# Reading an antibody interface, mutation by mutation

The target is an HTH psq-type domain-containing protein from Apibacter muscae, possibly a single domain of it: MKTTKNKRMSYSDITSETKKKVLDYYLNNSNNSIPDLEKKFNISQKLIHRIIEEGRKEKQPIKKQED

The starting binder is an antibody Fv: VH: QVQLPESGPRLVKPSETLSLTCSVSGEGRFRRRLVVTWIRQHPGKGLEWIGNIHYSGITNYSPSLKTRLTISIDTSKNQFYLRLNSATAADTAVYYCARGGDTGTSPDDPRVTMDVWGQGTTVTVSS VL: DIVMTQSPLSLPVTPGEPASISCRSSQSKNPNGLDIFVDWYLQKPGQSPQLLIYLDDARYSGVPDRFSGSGSGTYFTLKISRVEAEDVGVYYCMQGNQLPFTFGQGTKVEIK

HC and LC mark the binder's heavy and light chains, each numbered sequentially; residues without a chain label belong to the target.

The site is largely helical. One stretch presents L23, D24, Y26 and L27 to HC CDR-H1. Another runs from K46 through H49, R50 and E53 to R56 and K57, mixing both charges and facing CDR-H3 and the light chain. CDR-H3 also reaches Y26, the loop residues N32 and S33, and the adjacent I34.

Each effect reflects how a model rates a predicted interface, so neither structures nor outcomes are measured. Every candidate is built from, and compared with, the best design so far, called the reference.

## 1. HC G101Y and LC L55D

Problem: What happens when HC G101Y enlarges a CDR-H3 glycine and LC L55D puts a charge in CDR-L2?

Solution: The pair is predicted to impair binding severely, and the starting design remains the reference. Originally, HC G101 only grazes E53 and R56, while LC L55 packs against H49 and R50 and hydrogen-bonds to K46 through its backbone. The candidate cannot be placed reliably on the target, so there are no new contacts to read. Crowding by tyrosine and loss of leucine's nonpolar surface are both plausible causes, and this candidate cannot separate them.

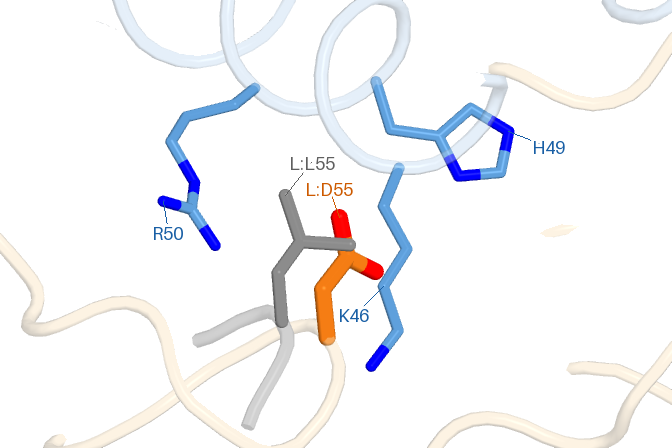
LC L55D beside K46, H49 and R50, with the old side chain in gray, the new one in orange and target residues in blue. Only one of the repeated predictions is pictured each time, with dashes for its possible hydrogen bonds; the text goes by what most predictions agree on, which may be fewer bonds.

## 2. HC D102N

Problem: HC D102N exchanges an acid for its amide in CDR-H3. How does the design respond?

Solution: Predicted affinity is higher, and this candidate becomes the reference. Both residues hydrogen-bond to Y26 through their backbone, so the difference appears next door: HC T103 gains a backbone hydrogen bond to H49, and HC G104 gains one to Y26. Dropping the charge while keeping a polar side chain of similar shape may let the loop settle against the target.

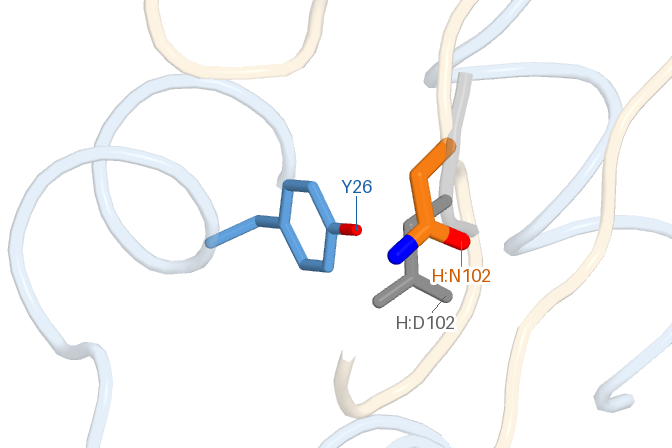
HC D102N next to Y26.

## 3. HC P107S and HC P110L

Problem: What follows from replacing two CDR-H3 prolines through HC P107S and HC P110L?

Solution: The predicted effect is positive, and both mutations join HC D102N in the reference. Neither position holds a lasting contact with the target, before or after. Instead, HC T105 gains packing against Y26, N32 and I34. Proline restricts the backbone, so the replacements may allow a better-fitting loop shape, although neither can be credited individually.

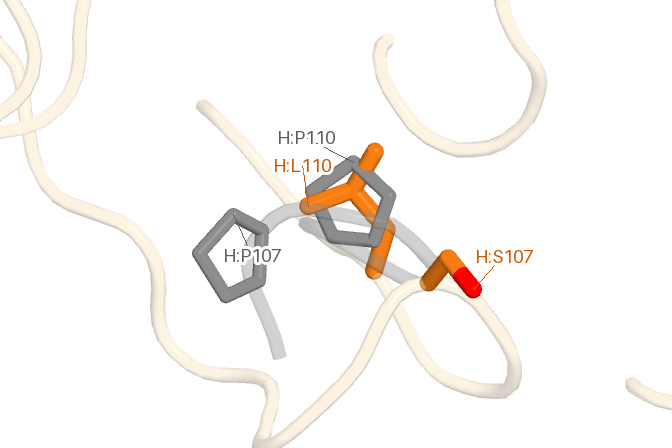
HC P107S and HC P110L, with the old binder laid onto the new pose and no target residue near enough to draw.

## 4. HC R111K

Problem: Does it matter which positive residue sits in CDR-H3, as in HC R111K?

Solution: Predicted binding is essentially unchanged, and the reference keeps arginine. Both side chains pack against H49. Each offers a long, flexible stem and a positive tip, which suggests that this contact does not depend on arginine's guanidinium group.

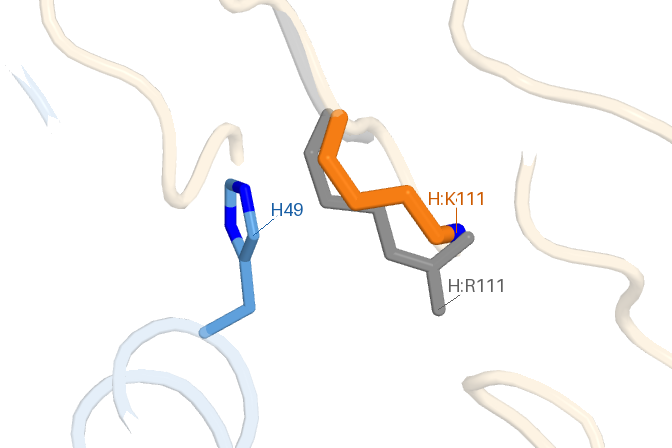
HC R111K beside H49.

## 5. HC R32F and HC N102A

Problem: How does the binder fare with HC R32F in CDR-H1 and HC N102A in CDR-H3?

Solution: This candidate scores below the reference and is set aside. HC R32 only brushes L27, and phenylalanine finds no stable contact. HC A102 loses the backbone hydrogen bond to Y26. HC T103 also loses its backbone bond to H49, HC T105 its packing on Y26, and HC E27 its salt bridge to R56.

New contacts, including an HC R111 salt bridge to E53 and an HC T113 hydrogen bond to R56, apparently do not compensate. Alanine may support the loop less well than asparagine, but HC R32F could share the responsibility.

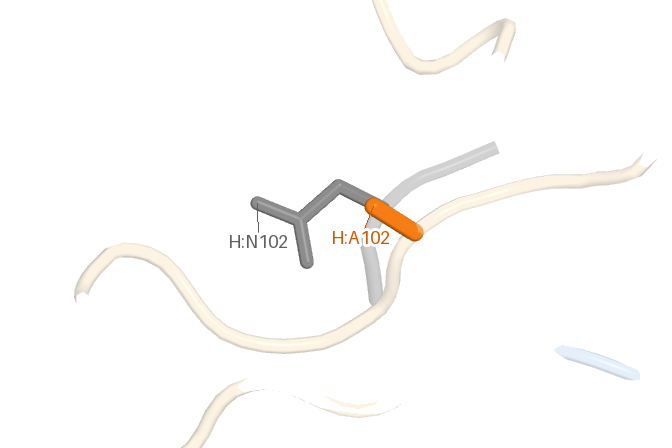
HC N102A, with no target residue close enough to be shown.

## 6. HC E27D and LC L34N

Problem: HC E27D shortens an acid in CDR-H1, while LC L34N makes a CDR-L1 residue polar. What is their joint effect?

Solution: The combination is computed to be unfavorable, so the reference stands. HC D27 preserves the salt bridge to R56. However, LC L34 packs against P35, whereas asparagine merely skims I34, P35 and Q45, and HC D115 loses its packing on K57. Proline's nonpolar ring plausibly suits leucine better, though neither mutation is tested alone.

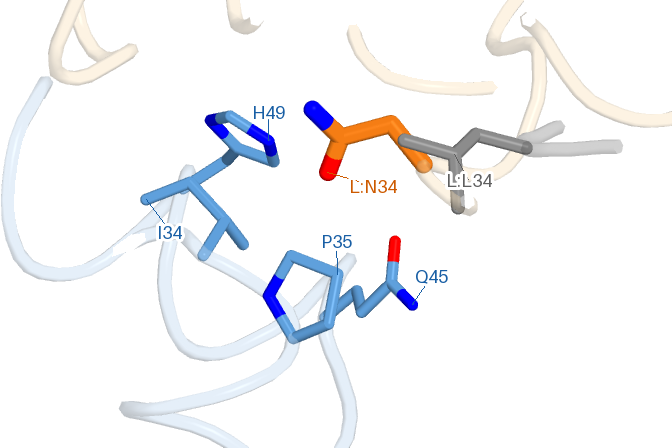
LC L34N near I34, P35, Q45 and H49.

## 7. LC F37L

Problem: What does LC F37L do by trading a CDR-L1 aromatic ring for a branched side chain?

Solution: Predicted affinity is lower, and phenylalanine stays. LC F37 packs against both K46 and H49, but leucine reaches only K46, and LC L55 loses its own packing on that lysine. Both side chains are hydrophobic, so the ring's breadth and flat shape probably make the difference.

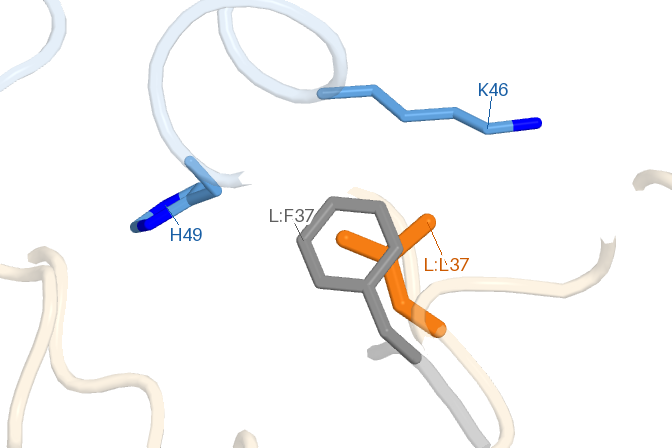
LC F37L alongside K46 and H49.

## 8. HC D115S

Problem: HC D115S replaces an acid near the end of CDR-H3 with a small hydroxyl side chain. Which way does the prediction move?

Solution: The mutation is predicted to impair binding and is not kept. HC D115 forms a salt bridge with R56 and packs on K57, although it lies near the like charge of E53. Serine removes that clash of charges but retains only a hydrogen bond to R56. The attraction to the basic residues seems to outweigh the repulsion.

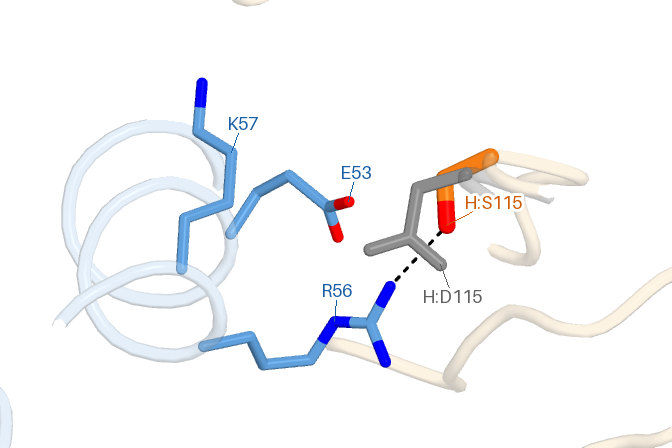
HC D115S with E53, R56 and K57.

## 9. LC L34M and LC D57N

Problem: What comes of combining LC L34M in CDR-L1 with LC D57N in CDR-L2?

Solution: The predicted effect is negative, leaving the reference in place. Methionine gives up leucine's packing on P35 and only grazes Q45. Asparagine cannot form the salt bridge that LC D57 makes with K46, and LC F37 loses its packing on H49. Either mutation could be responsible. Unlike HC D102N, this acid-to-amide change removes a charge that has a partner on the target.

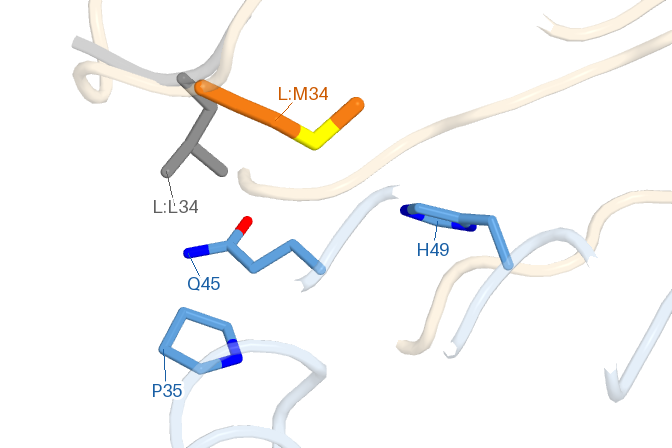
LC L34M near P35, Q45 and H49.

## 10. HC T103I

Problem: HC T103I keeps a branched side chain in CDR-H3 but removes its hydroxyl. What is the result?

Solution: Predicted affinity is much lower, and threonine is retained. HC T103 hydrogen-bonds to H49 through both side chain and backbone, while packing on I52 and E53. Isoleucine packs more widely, against I34, H49, I52 and E53, and makes a backbone bond to Y26, but loses both bonds to H49. HC G104 loses its bond to Y26, and HC T105 its packing on Y26 and S33. A small polar anchor appears to matter more than added hydrophobic surface.

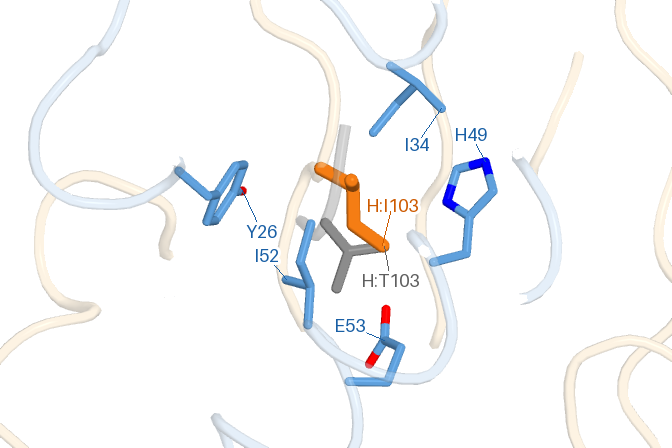
HC T103I among Y26, I34, H49, I52 and E53.

## 11. HC G104A and HC D109E

Problem: HC G104A and HC D109E each add one carbon to CDR-H3. How does the candidate compare?

Solution: It scores far below the reference and is dropped. Alanine loses glycine's backbone bond to Y26 and makes only glancing contact with Y26, I34 and H49. HC D109 packs on I34 and hydrogen-bonds to its backbone, whereas glutamate just packs on S33. The HC T103 backbone bond to H49 and LC L55 packing on K46 also disappear. The loop may need glycine's backbone freedom, aspartate's shorter reach, or both.

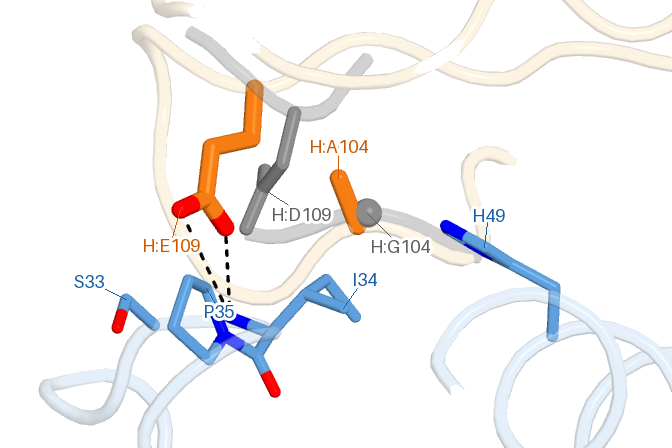
HC D109E and HC G104A near S33, I34, P35 and H49.

## 12. HC T103Y

Problem: With HC T103Y, the CDR-H3 hydroxyl sits on a large aromatic ring. How does that fare?

Solution: The mutation is computed to be strongly unfavorable, and the reference is unchanged. Tyrosine still packs on I52 and E53, but hydrogen-bonds to E53 in place of H49. HC G104 loses its bond to Y26, and HC T105 its packing on Y26 and I34. Together with isoleucine, this suggests that the position needs a compact side chain whose hydroxyl is placed to meet H49.

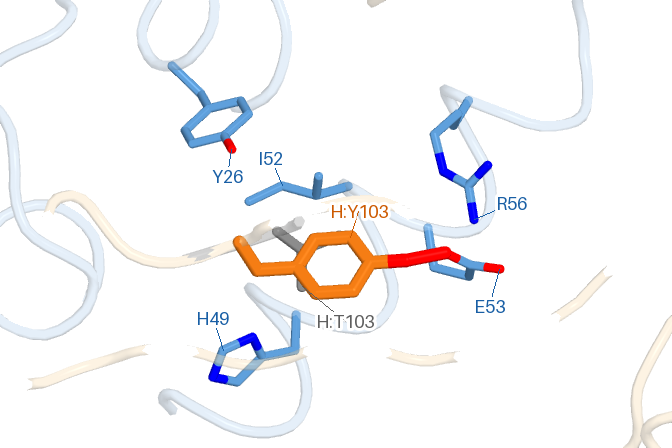
HC T103Y with Y26, H49, I52, E53 and R56.

## 13. LC L55D

Problem: What does LC L55D do in CDR-L2 without an accompanying mutation?

Solution: The predicted effect is strongly negative, so leucine stays. In the reference, LC L55 packs against K46, H49 and R50. Aspartate hydrogen-bonds to H49 and, through its backbone, to K46, but packs only on H49. The binder shifts: HC F30 and HC R33 gain contacts around Y26, N29 and S30, while HC T103 loses both bonds to H49 and its packing on I52.

Lysine and arginine have nonpolar stems, and leucine probably suits those better than an acid does. This mutation could account for the first candidate's result, though HC G101Y remains untested alone.

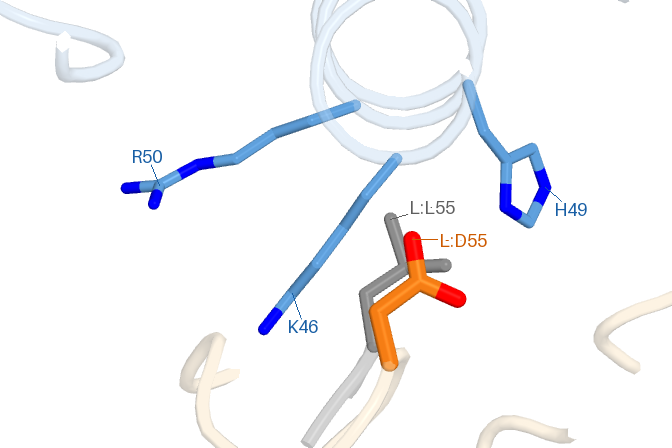
LC L55D against K46, H49 and R50.

## 14. LC D56E

Problem: LC D56E lengthens a CDR-L2 acid without altering its charge. What happens?

Solution: This candidate scores below the reference and is not carried forward. Both acids form a salt bridge with K46, but with glutamate the neighboring LC L55 no longer packs on that lysine. The shorter acid may hold K46 where both contacts are possible.

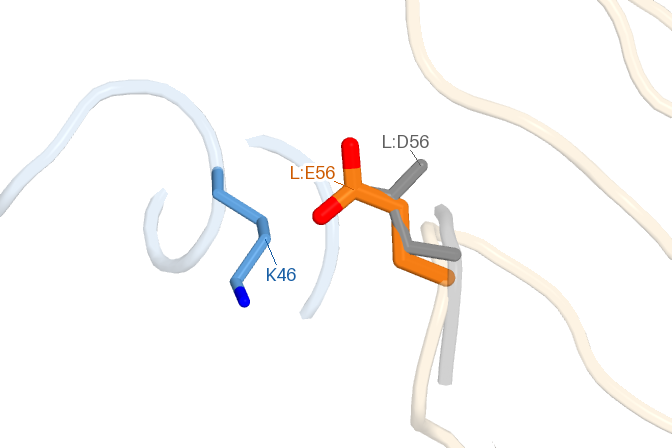
LC D56E beside K46.

## 15. HC T113Y

Problem: What is the effect of placing an aromatic ring in CDR-H3 through HC T113Y?

Solution: It is predicted to impair binding substantially, and the reference holds. HC T113 hardly reaches E53, whereas tyrosine packs on E53 and R56 and hydrogen-bonds to R56. HC R111 and LC L55 also gain contacts with E53. Yet the backbone bonds from HC T103 to H49 and HC G104 to Y26 are lost. The added bulk may displace the loop, costing more than the new contacts return.

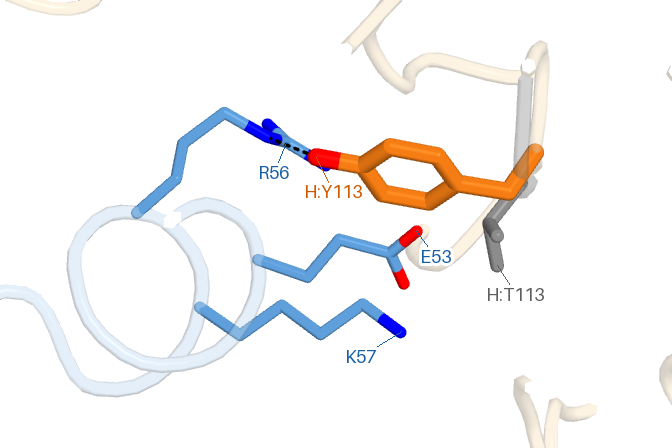
HC T113Y near E53, R56 and K57.

## What this target wants from a binder

The best design is candidate 3, carrying HC D102N, HC P107S and HC P110L: VH: QVQLPESGPRLVKPSETLSLTCSVSGEGRFRRRLVVTWIRQHPGKGLEWIGNIHYSGITNYSPSLKTRLTISIDTSKNQFYLRLNSATAADTAVYYCARGGNTGTSSDDLRVTMDVWGQGTTVTVSS VL: DIVMTQSPLSLPVTPGEPASISCRSSQSKNPNGLDIFVDWYLQKPGQSPQLLIYLDDARYSGVPDRFSGSGSGTYFTLKISRVEAEDVGVYYCMQGNQLPFTFGQGTKVEIK

It scores far above the starting design, and its predicted interface is of moderate confidence.

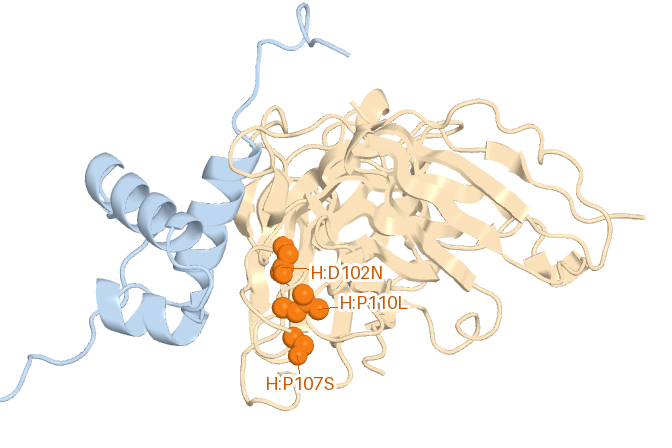
The whole final complex, with the target in pale blue, the binder in pale orange and side chains that differ from the start as orange spheres.

The predictions favor a CDR-H3 that lies closely against Y26, I34 and H49. HC N102, T103 and G104 supply backbone hydrogen bonds, with a neutral amide preferred at HC 102 and threonine at HC 103. HC T105 and D109 extend the contact to I34, and HC S107 and L110 together are preferred to prolines. HC 111 accepts arginine or lysine.

Around that loop, the predictions favor aromatic LC F37 and nonpolar LC L55 against K46 and H49, a short acid at LC 56 for K46, and an acid at HC 115 for R56. LC L34 on P35 and LC D57 on K46 also look useful, although they are changed only in paired mutations. HC R29 on D24 and HC F30 on L23, L27, G55 and R56 are present at both start and finish but go untested.

The predictions argue against bulk at HC 103 or 113, an acid at LC 55, and new contacts gained at the expense of the loop's hydrogen bonds to Y26 and H49.